Reading an antibody interface around an arginine on a Providencia hemagglutinin-domain protein

The residue that gives this binding site its character is an arginine. It sits in a loop beside a stretch of small and greasy residues, bringing a positive charge and a long, flat-ended side chain to a surface that is otherwise mostly strand edges and nonpolar patches. An antibody that lands here has to deal with that arginine, and also with a lysine nearby.

The target is a filamentous hemagglutinin N-terminal domain-containing protein from Providencia, and the sequence shown may be only one domain of it. The binder is an antibody Fv, a heavy variable domain paired with a light one. Every structure and every outcome described here is computed, and no experiment stands behind any of them.

Target sequence: MILNEINSNSATTLNGMIEVAGGKAQVIVANASGITCNNCGFINTNRTTLTTGKVELANEGSIANYNVQQGKIAINGRLDTNSPTDLIARSVAINGI

Starting antibody, heavy chain then light chain: VH: EVQLVQSGAEVKKPGESLRISCKGSGYTFTASRIEWVRQMPGKGLEWMGDILLLNSNTNYSPSFQGHVTISADKSISTAYLQWSSLKASDTAMYYCARENVTTGEDLAYWGQGTLVTVSS VL: DIVMTQTPLSLPVTPGEPASISCKSSQSLLNKGLKIKDLTWYLQKPGQSPQLLIYWASKRASGVPDRFSGSGSGTDFTLKISRVEAEDVGVYYCQNTGGTTYTFGQGTKLEIK

The two are predicted to dock like this:
Amino acid sequence: MILNEINSNSATTLNGMIEVAGGKAQVIVANASGITCNNCGFINTNRTTLTTGKVELANEGSIANYNVQQGKIAINGRLDTNSPTDLIARSVAINGI
Amino acid sequence: EVQLVQSGAEVKKPGESLRISCKGSGYTFTASRIEWVRQMPGKGLEWMGDILLLNSNTNYSPSFQGHVTISADKSISTAYLQWSSLKASDTAMYYCARENVTTGEDLAYWGQGTLVTVSS
Amino acid sequence: DIVMTQTPLSLPVTPGEPASISCKSSQSLLNKGLKIKDLTWYLQKPGQSPQLLIYWASKRASGVPDRFSGSGSGTDFTLKISRVEAEDVGVYYCQNTGGTTYTFGQGTKLEIK
Repeated sequence: MILNEINSNSATTLNGMIEVAGGKAQVIVANASGITCNNCGFINTNRTTLTTGKVELANEGSIANYNVQQGKIAINGRLDTNSPTDLIARSVAINGI
Repeated sequence: EVQLVQSGAEVKKPGESLRISCKGSGYTFTASRIEWVRQMPGKGLEWMGDILLLNSNTNYSPSFQGHVTISADKSISTAYLQWSSLKASDTAMYYCARENVTTGEDLAYWGQGTLVTVSS
Repeated sequence: DIVMTQTPLSLPVTPGEPASISCKSSQSLLNKGLKIKDLTWYLQKPGQSPQLLIYWASKRASGVPDRFSGSGSGTDFTLKISRVEAEDVGVYYCQNTGGTTYTFGQGTKLEIK
């Protein structure tokens, strides 16, 4: 599991392809300030999660919950992935801004 | 066709419990939220809170925190608004609404409303 | 909580004339991450559920006539109707649609005089 949890006042902007080096992994991008995908994608993932929720871990280290209080996700153009993909936010705009 | 259908009108007495429902139909993404809005007779709209159907994550207005419970059963695309003990001041119209996750329009779809009357 | 203040609360208008409704928020509604403004306008016609008019401060929802327009920045927002028609009668609401709480303004009742 690769967890990229951002604690800033700036949204995350994903441009282009993001590839997991080595074996396939779950990738989680978490930013409560928002996430924009501008023709983005993921390579060599077994699950992709984009969330504005706070990631809550169980005692054994698995994901227990995504606590969503704020934030929006926009997909501008394509989101290319060959794995199950979660968009978990207070609101979502699949046709972009 | 996306539609939100609410349960029928209710006439209750103070102290009784109540659960009203909002059922979505059509093609929907479970990542969207259902919102509850109160309108007291002759008054404006008040945001009560919302729920993400995917994981039942809730957000409440401070004015309604602890006074109502918002829940969902995503297997039947249904959100609920519930009181454990109604007050006469709960007499109002209650709307559910949801965003359009394709366009990002906030509260693009509204239910028909559920009138709740609480009187002795 | 973000307080939303509408003015005027009552707006009598002659048919064919313009109308303007102000909405002020207690905090900025600029969504810096998405570069949108988290301000939404609704109309509730008599006896009906609310209907969406404008989202992201200035974008008309599907099916909304182009005589409706929204503008504003930061904390100050305006809904304009270029030529009021009889079907425009009702109560107009602004709403903060960002942050954690989604507060409505008090409403502006538009009436034909």

Binder residues carry the prefix H: or L: for their chain, and target residues have no prefix. Numbering simply counts along each chain, so it will not match the usual antibody schemes. The arginine is R90 and the lysine is K72. In the starting model, H:D50 forms a salt bridge with R90, while H:D106 and L:D38 both pair with K72. The third heavy-chain loop runs along I94 and N95 through backbone hydrogen bonds, and light-chain residues L:L34, L:I36 and L:W56 cover the nonpolar area around A93 and I97. Each trial below is compared with the best design so far, which at first is this starting antibody.

Trial 1 is H:R33W, in the first heavy-chain loop. The original arginine lies against R90 and its side chain hydrogen-bonds to R90's backbone, but it also places one positive charge close to another. With the mutation, the modelled interface improves by a large margin, and H:W33 is carried forward. The tryptophan packs against V68 and R90 and hydrogen-bonds to the backbone of A89. A likely reason is that an uncharged aromatic ring can lie against an arginine without the repulsion of like charges.

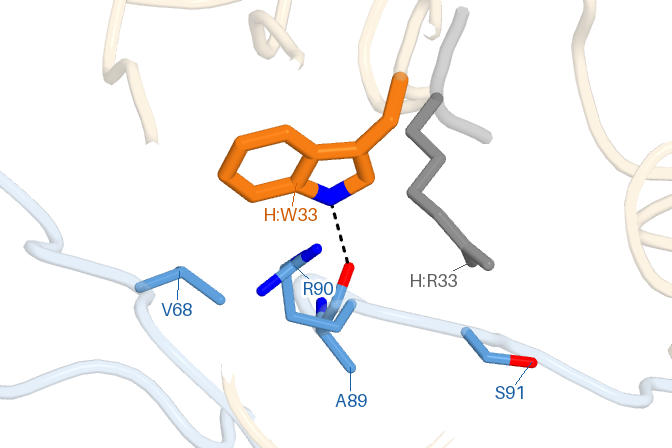
H:R33W beside V68, A89, R90 and S91 of the target, with the old side chain in gray, the new one in orange and the target's residues in blue. The close-ups each come from a single predicted structure, whose polar contacts are dashed; the text follows the consensus of the predictions, so the two can differ.

Trial 2 is L:D38G, in the first light-chain loop. The aspartate forms a salt bridge with K72. The mutation is predicted to destabilize the complex severely, so L:D38 stays. The model cannot place the glycine with any confidence, and the salt bridge is gone. Glycine has no side chain to offer, so the lost negative charge opposite the lysine probably accounts for much of the damage.

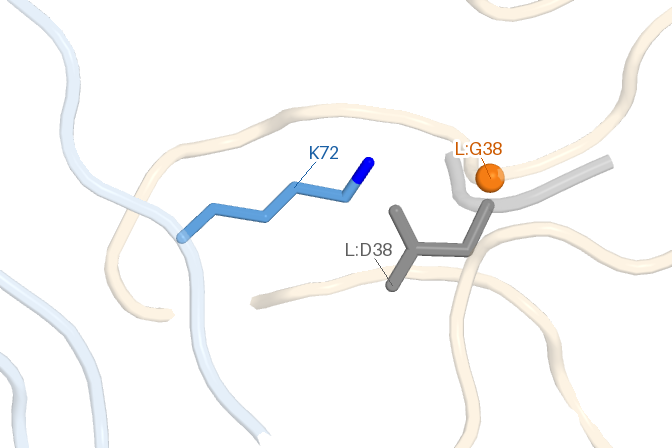
L:D38G beside K72 of the target.

Trial 3 is H:V101F, in the third heavy-chain loop. The valine rests against V92, and its backbone hydrogen-bonds with the backbone of I94. The calculation strongly disfavors the phenylalanine, and the valine is kept. The new ring still touches V92, but the backbone bond to I94 disappears, as does the neighboring one between H:T102 and N95. The larger side chain may not fit here without disturbing the way the loop runs along the target.

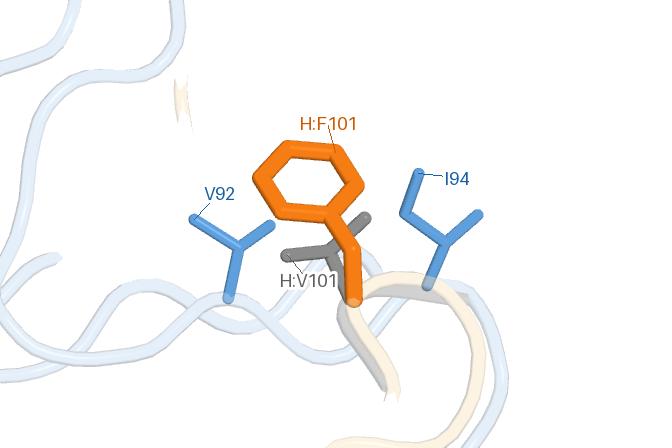
H:V101F beside V92 and I94 of the target.

Trial 4 moves one residue along, to H:T102Y. The threonine makes backbone-to-backbone hydrogen bonds with I94 and N95, and its side chain adds little of note. Here the modelled interface improves, plainly though not dramatically, and H:Y102 joins the best design so far. Both backbone bonds remain, and the tyrosine now packs against I94 as well. The gain plausibly comes from the extra aromatic surface set against a nonpolar residue.

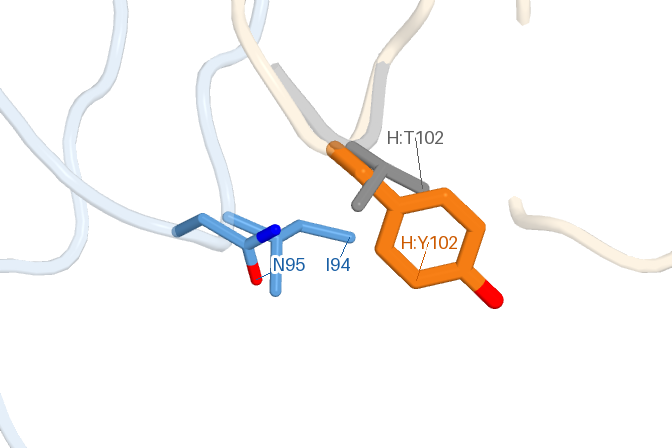
H:T102Y beside I94 and N95 of the target.

Trial 5 returns to the neighboring position with H:V101L. The valine's contribution is its backbone hydrogen bond with I94. Leucine is only slightly larger than valine, yet the modelled interface deteriorates greatly, and the valine stays. The leucine makes only faint contact with V92, A93 and I94, and the backbone bond is lost. As with phenylalanine, the likely problem is added size at a tight spot.

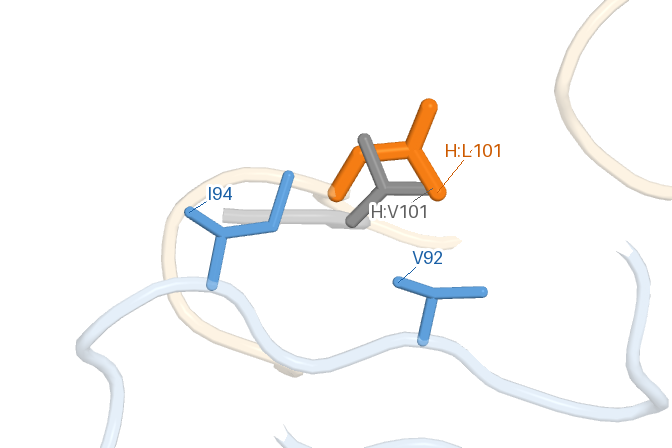
H:V101L beside V92 and I94 of the target.

Trial 6 is L:Y102Q, in the third light-chain loop. The tyrosine packs against R90. Exchanging it for glutamine is predicted to destabilize the complex by a wide margin, so the tyrosine remains. The model has no settled position for the glutamine and shows no dependable contact. Glutamine is polar but lacks a ring, so the loss of aromatic surface against the arginine is the probable cause.

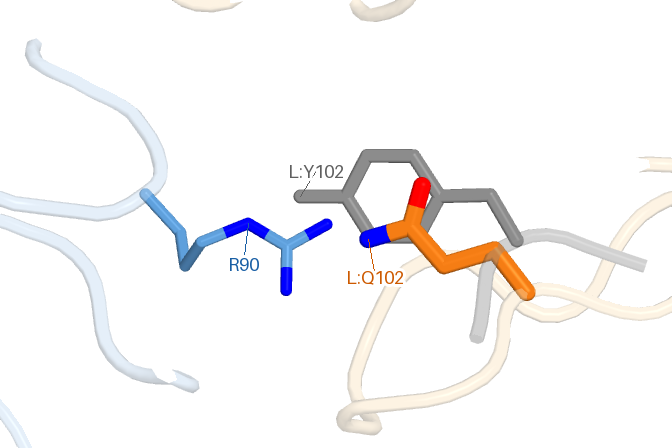
L:Y102Q beside R90 of the target.

Trial 7 is H:Y102S, at the position where the best design so far has a tyrosine. That tyrosine packs against I94 and makes backbone hydrogen bonds with I94 and N95. The calculation disfavors serine heavily, and H:Y102 stays. Only weak contact with I94 and N95 is left, without the backbone bonds. Serine is small and polar, with little nonpolar surface to offer I94, which may be why it does so poorly.

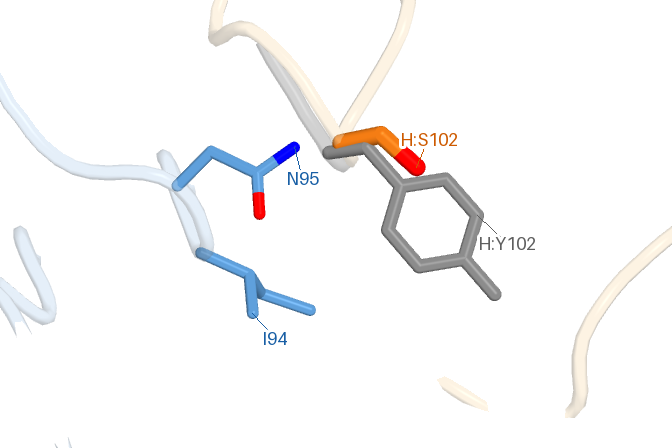
H:Y102S beside I94 and N95 of the target.

Trial 8 is H:N57Q, in the second heavy-chain loop. The asparagine packs against V68, and its side chain hydrogen-bonds to the backbone of that residue. The mutation is predicted to stabilize the complex, a plain gain, and H:Q57 is carried forward. Glutamine keeps both contacts with V68 and adds packing and a hydrogen bond with N67. Nearby, H:N55 now rests against N65. Glutamine has the same amide group on a longer side chain, and that extra reach probably lets it engage N67 too.

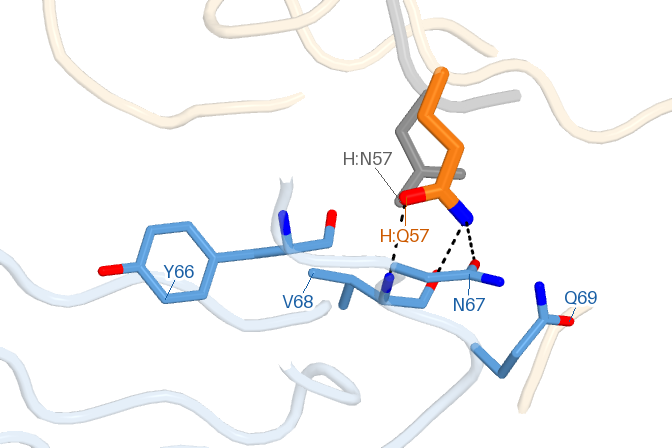
H:N57Q beside Y66, N67, V68 and Q69 of the target.

Trial 9 is H:L52I, in the same loop. The leucine makes only light contact with V68 and I88. With isoleucine the modelled interface deteriorates, though less severely than in the worst trials so far, and the leucine is kept. The new side chain reaches I88 but not V68, and two contacts elsewhere vanish: H:N55 with N65, and L:L34 with T36. The two residues are equally greasy, so the difference in shape may matter, but these small changes explain the result only in part.

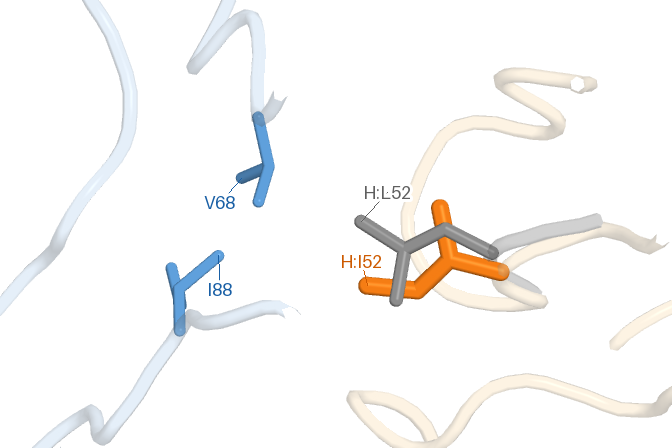
H:L52I beside V68 and I88 of the target.

Trial 10 is L:L34V, in the first light-chain loop. The leucine packs against T36, K72, A74 and I97. The calculation sees no real difference between the two versions, and the best design so far keeps its leucine. The shorter valine still covers K72 and I97 but gives up T36 and A74. L:I36 gains contact with K72, while H:E99 loses a hydrogen bond to S91. Valine is still nonpolar, which may be enough for this patch.

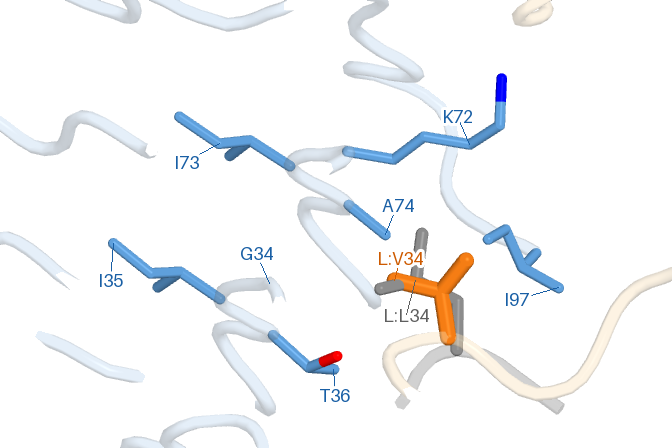
L:L34V beside G34, I35, T36, K72, I73, A74 and I97 of the target.

Trial 11 is L:T100A, in the third light-chain loop. The threonine's side chain hydrogen-bonds to the backbone of Q69, and its own backbone bonds to R90. Predicted quality holds level, and the threonine stays. In the model the alanine's backbone takes over the bond with Q69 and keeps the one to R90, while H:E35 gains a salt bridge with R90. Since backbone bonds do not depend on the side chain, losing the hydroxyl may cost little.

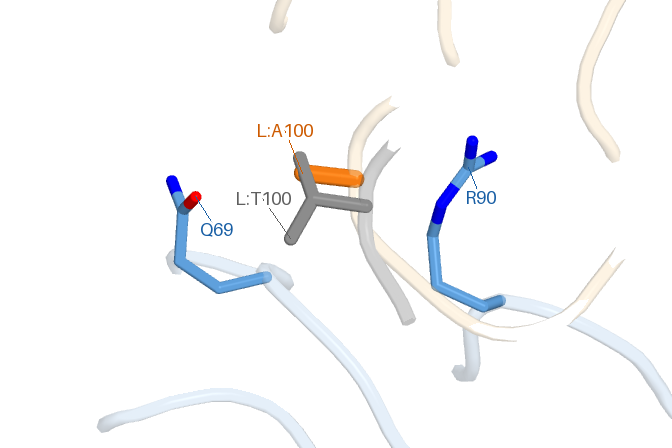
L:T100A beside Q69 and R90 of the target.

Trial 12 is L:N31G, in the first light-chain loop. The asparagine makes only slight contact with K72. Neither version is favored by the calculation, and the best design so far is unchanged. The glycine has no lasting contact with the target. Around it, H:E35 pairs with R90 and L:I36 packs against K72, but L:T97 loses its backbone bond to K72. A side chain that contributed so little was probably not needed.

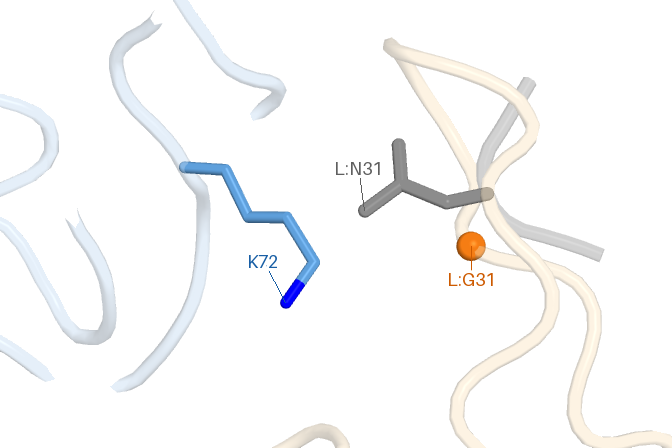
L:N31G beside K72 of the target.

Trial 13 is H:D50Y, at the base of the second heavy-chain loop. The aspartate forms a salt bridge with R90. The modelled interface deteriorates sharply with tyrosine, and the aspartate is retained. The new ring does pack against R90, and H:E35 even forms a salt bridge with it, but H:N55, L:L34 and L:G99 each lose a contact with the target. A charge opposite R90 is therefore still present, so the bulk of the tyrosine looks like the more probable fault.

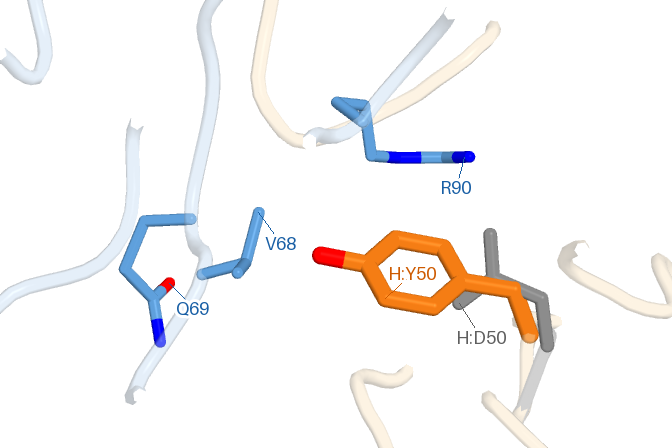
H:D50Y beside V68, Q69 and R90 of the target.

Trial 14 is H:D106N, in the third heavy-chain loop. The aspartate forms a salt bridge with K72 and a hydrogen bond with S91. The outcome is a draw, and the aspartate stays. Asparagine keeps only faint contact with S91, and its neutral side chain cannot pair with the lysine. L:I36 gains packing on K72, H:E35 gains a salt bridge with R90, and L:L34 loses T36. L:D38 still pairs with K72, which may be why this charge can be spared.

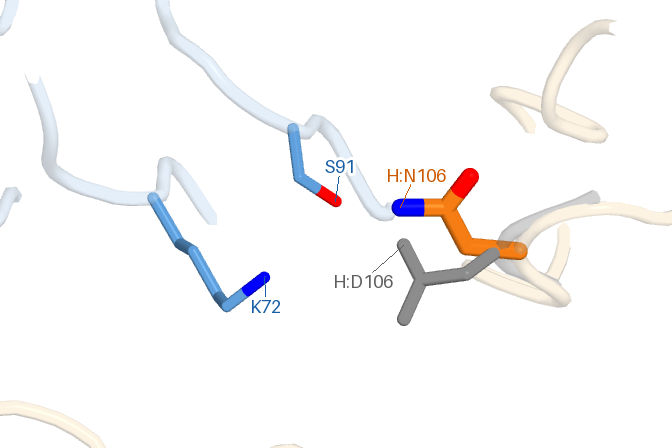
H:D106N beside K72 and S91 of the target.

Trial 15 is H:L54F, in the second heavy-chain loop. The leucine packs against I88. The mutation leaves the predicted interface essentially where it was, so the leucine remains. Phenylalanine keeps I88 and also reaches Y66. Both residues are large and nonpolar, so the site probably accepts either one, though the contacts do not show why touching Y66 brings no gain.

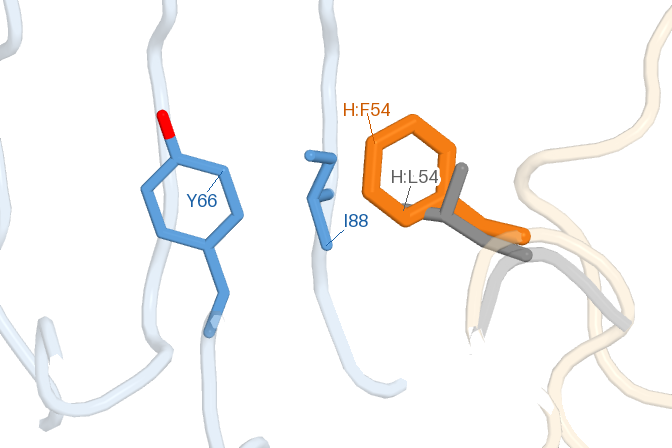
H:L54F beside Y66 and I88 of the target.

Trial 16 is H:E99H, in the third heavy-chain loop. The glutamate packs against S91 and hydrogen-bonds both to that residue and to the backbone of V92. The calculation treats the two versions as equivalent, and the glutamate is kept. Histidine still packs against S91 but makes neither hydrogen bond. The contacts alone do not explain why that loss goes unpunished.

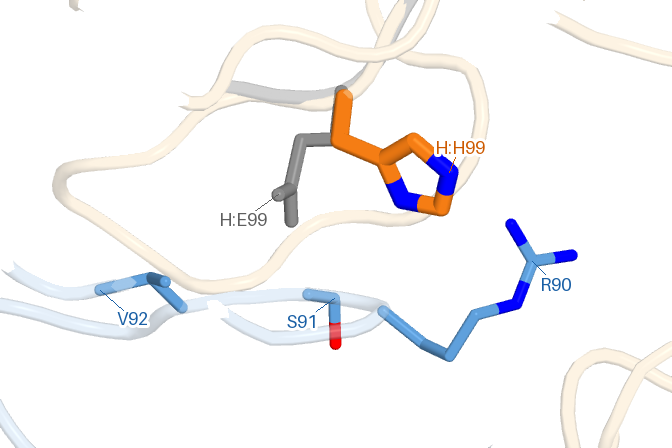
H:E99H beside R90, S91 and V92 of the target.

Trial 17 is H:D50G, back at the aspartate that forms a salt bridge with R90. Glycine brings no measurable change in the prediction, and the best design so far stands. The glycine itself makes no steady contact, and L:G99 and L:T100 lose their backbone bonds to R90, but H:E35 forms a salt bridge with the arginine. That substitute charge may make up for the loss, and glycine, unlike tyrosine, adds no bulk.

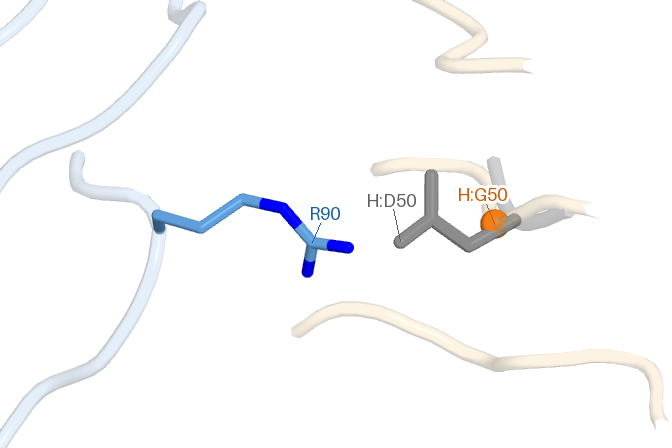
H:D50G beside R90 of the target.

The trials end there. The overall best is the starting antibody with three mutations, H:R33W, H:T102Y and H:N57Q, and its predicted interface is far better than the one it began with.

Final antibody, heavy chain then light chain: VH: EVQLVQSGAEVKKPGESLRISCKGSGYTFTASWIEWVRQMPGKGLEWMGDILLLNSQTNYSPSFQGHVTISADKSISTAYLQWSSLKASDTAMYYCARENVYTGEDLAYWGQGTLVTVSS VL: DIVMTQTPLSLPVTPGEPASISCKSSQSLLNKGLKIKDLTWYLQKPGQSPQLLIYWASKRASGVPDRFSGSGSGTDFTLKISRVEAEDVGVYYCQNTGGTTYTFGQGTKLEIK

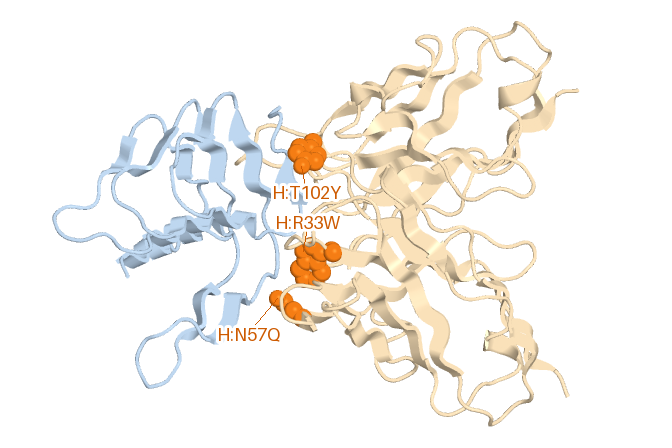
The whole final complex, with the target in pale blue, the binder in pale orange and the side chains that differ from the start shown as orange spheres.

What does this target want from a binder? Around R90, the predictions favor aromatic side chains, with tryptophan at H:33 and tyrosine at L:102. A second positive charge near R90 is best avoided, and so is a ringless polar residue at L:102. Negative charge also suits the arginine, but it need not come from H:50, where glycine does as well as aspartate while H:E35 supplies the pairing. What H:50 should not carry is a bulky tyrosine.

K72 wants an acid at L:38, and glycine there is strongly disfavored. The second acid, at H:106, appears dispensable while L:D38 is in place.

Along I94 and N95, H:101 should stay a valine, since both larger nonpolar residues tried there do badly. H:102 favors tyrosine, which adds nonpolar contact while keeping the backbone bonds, and serine is a poor choice. Near N67 and V68, a long amide at H:57 is favored over a short one, and leucine is preferred to isoleucine at H:52, for reasons that are less clear.

Elsewhere the predictions leave room. H:54 accepts leucine or phenylalanine, L:34 accepts leucine or valine, and H:99, L:31 and L:100 each tolerated the one replacement tried. These neutral changes were tested singly, so nothing here shows that they could be combined safely.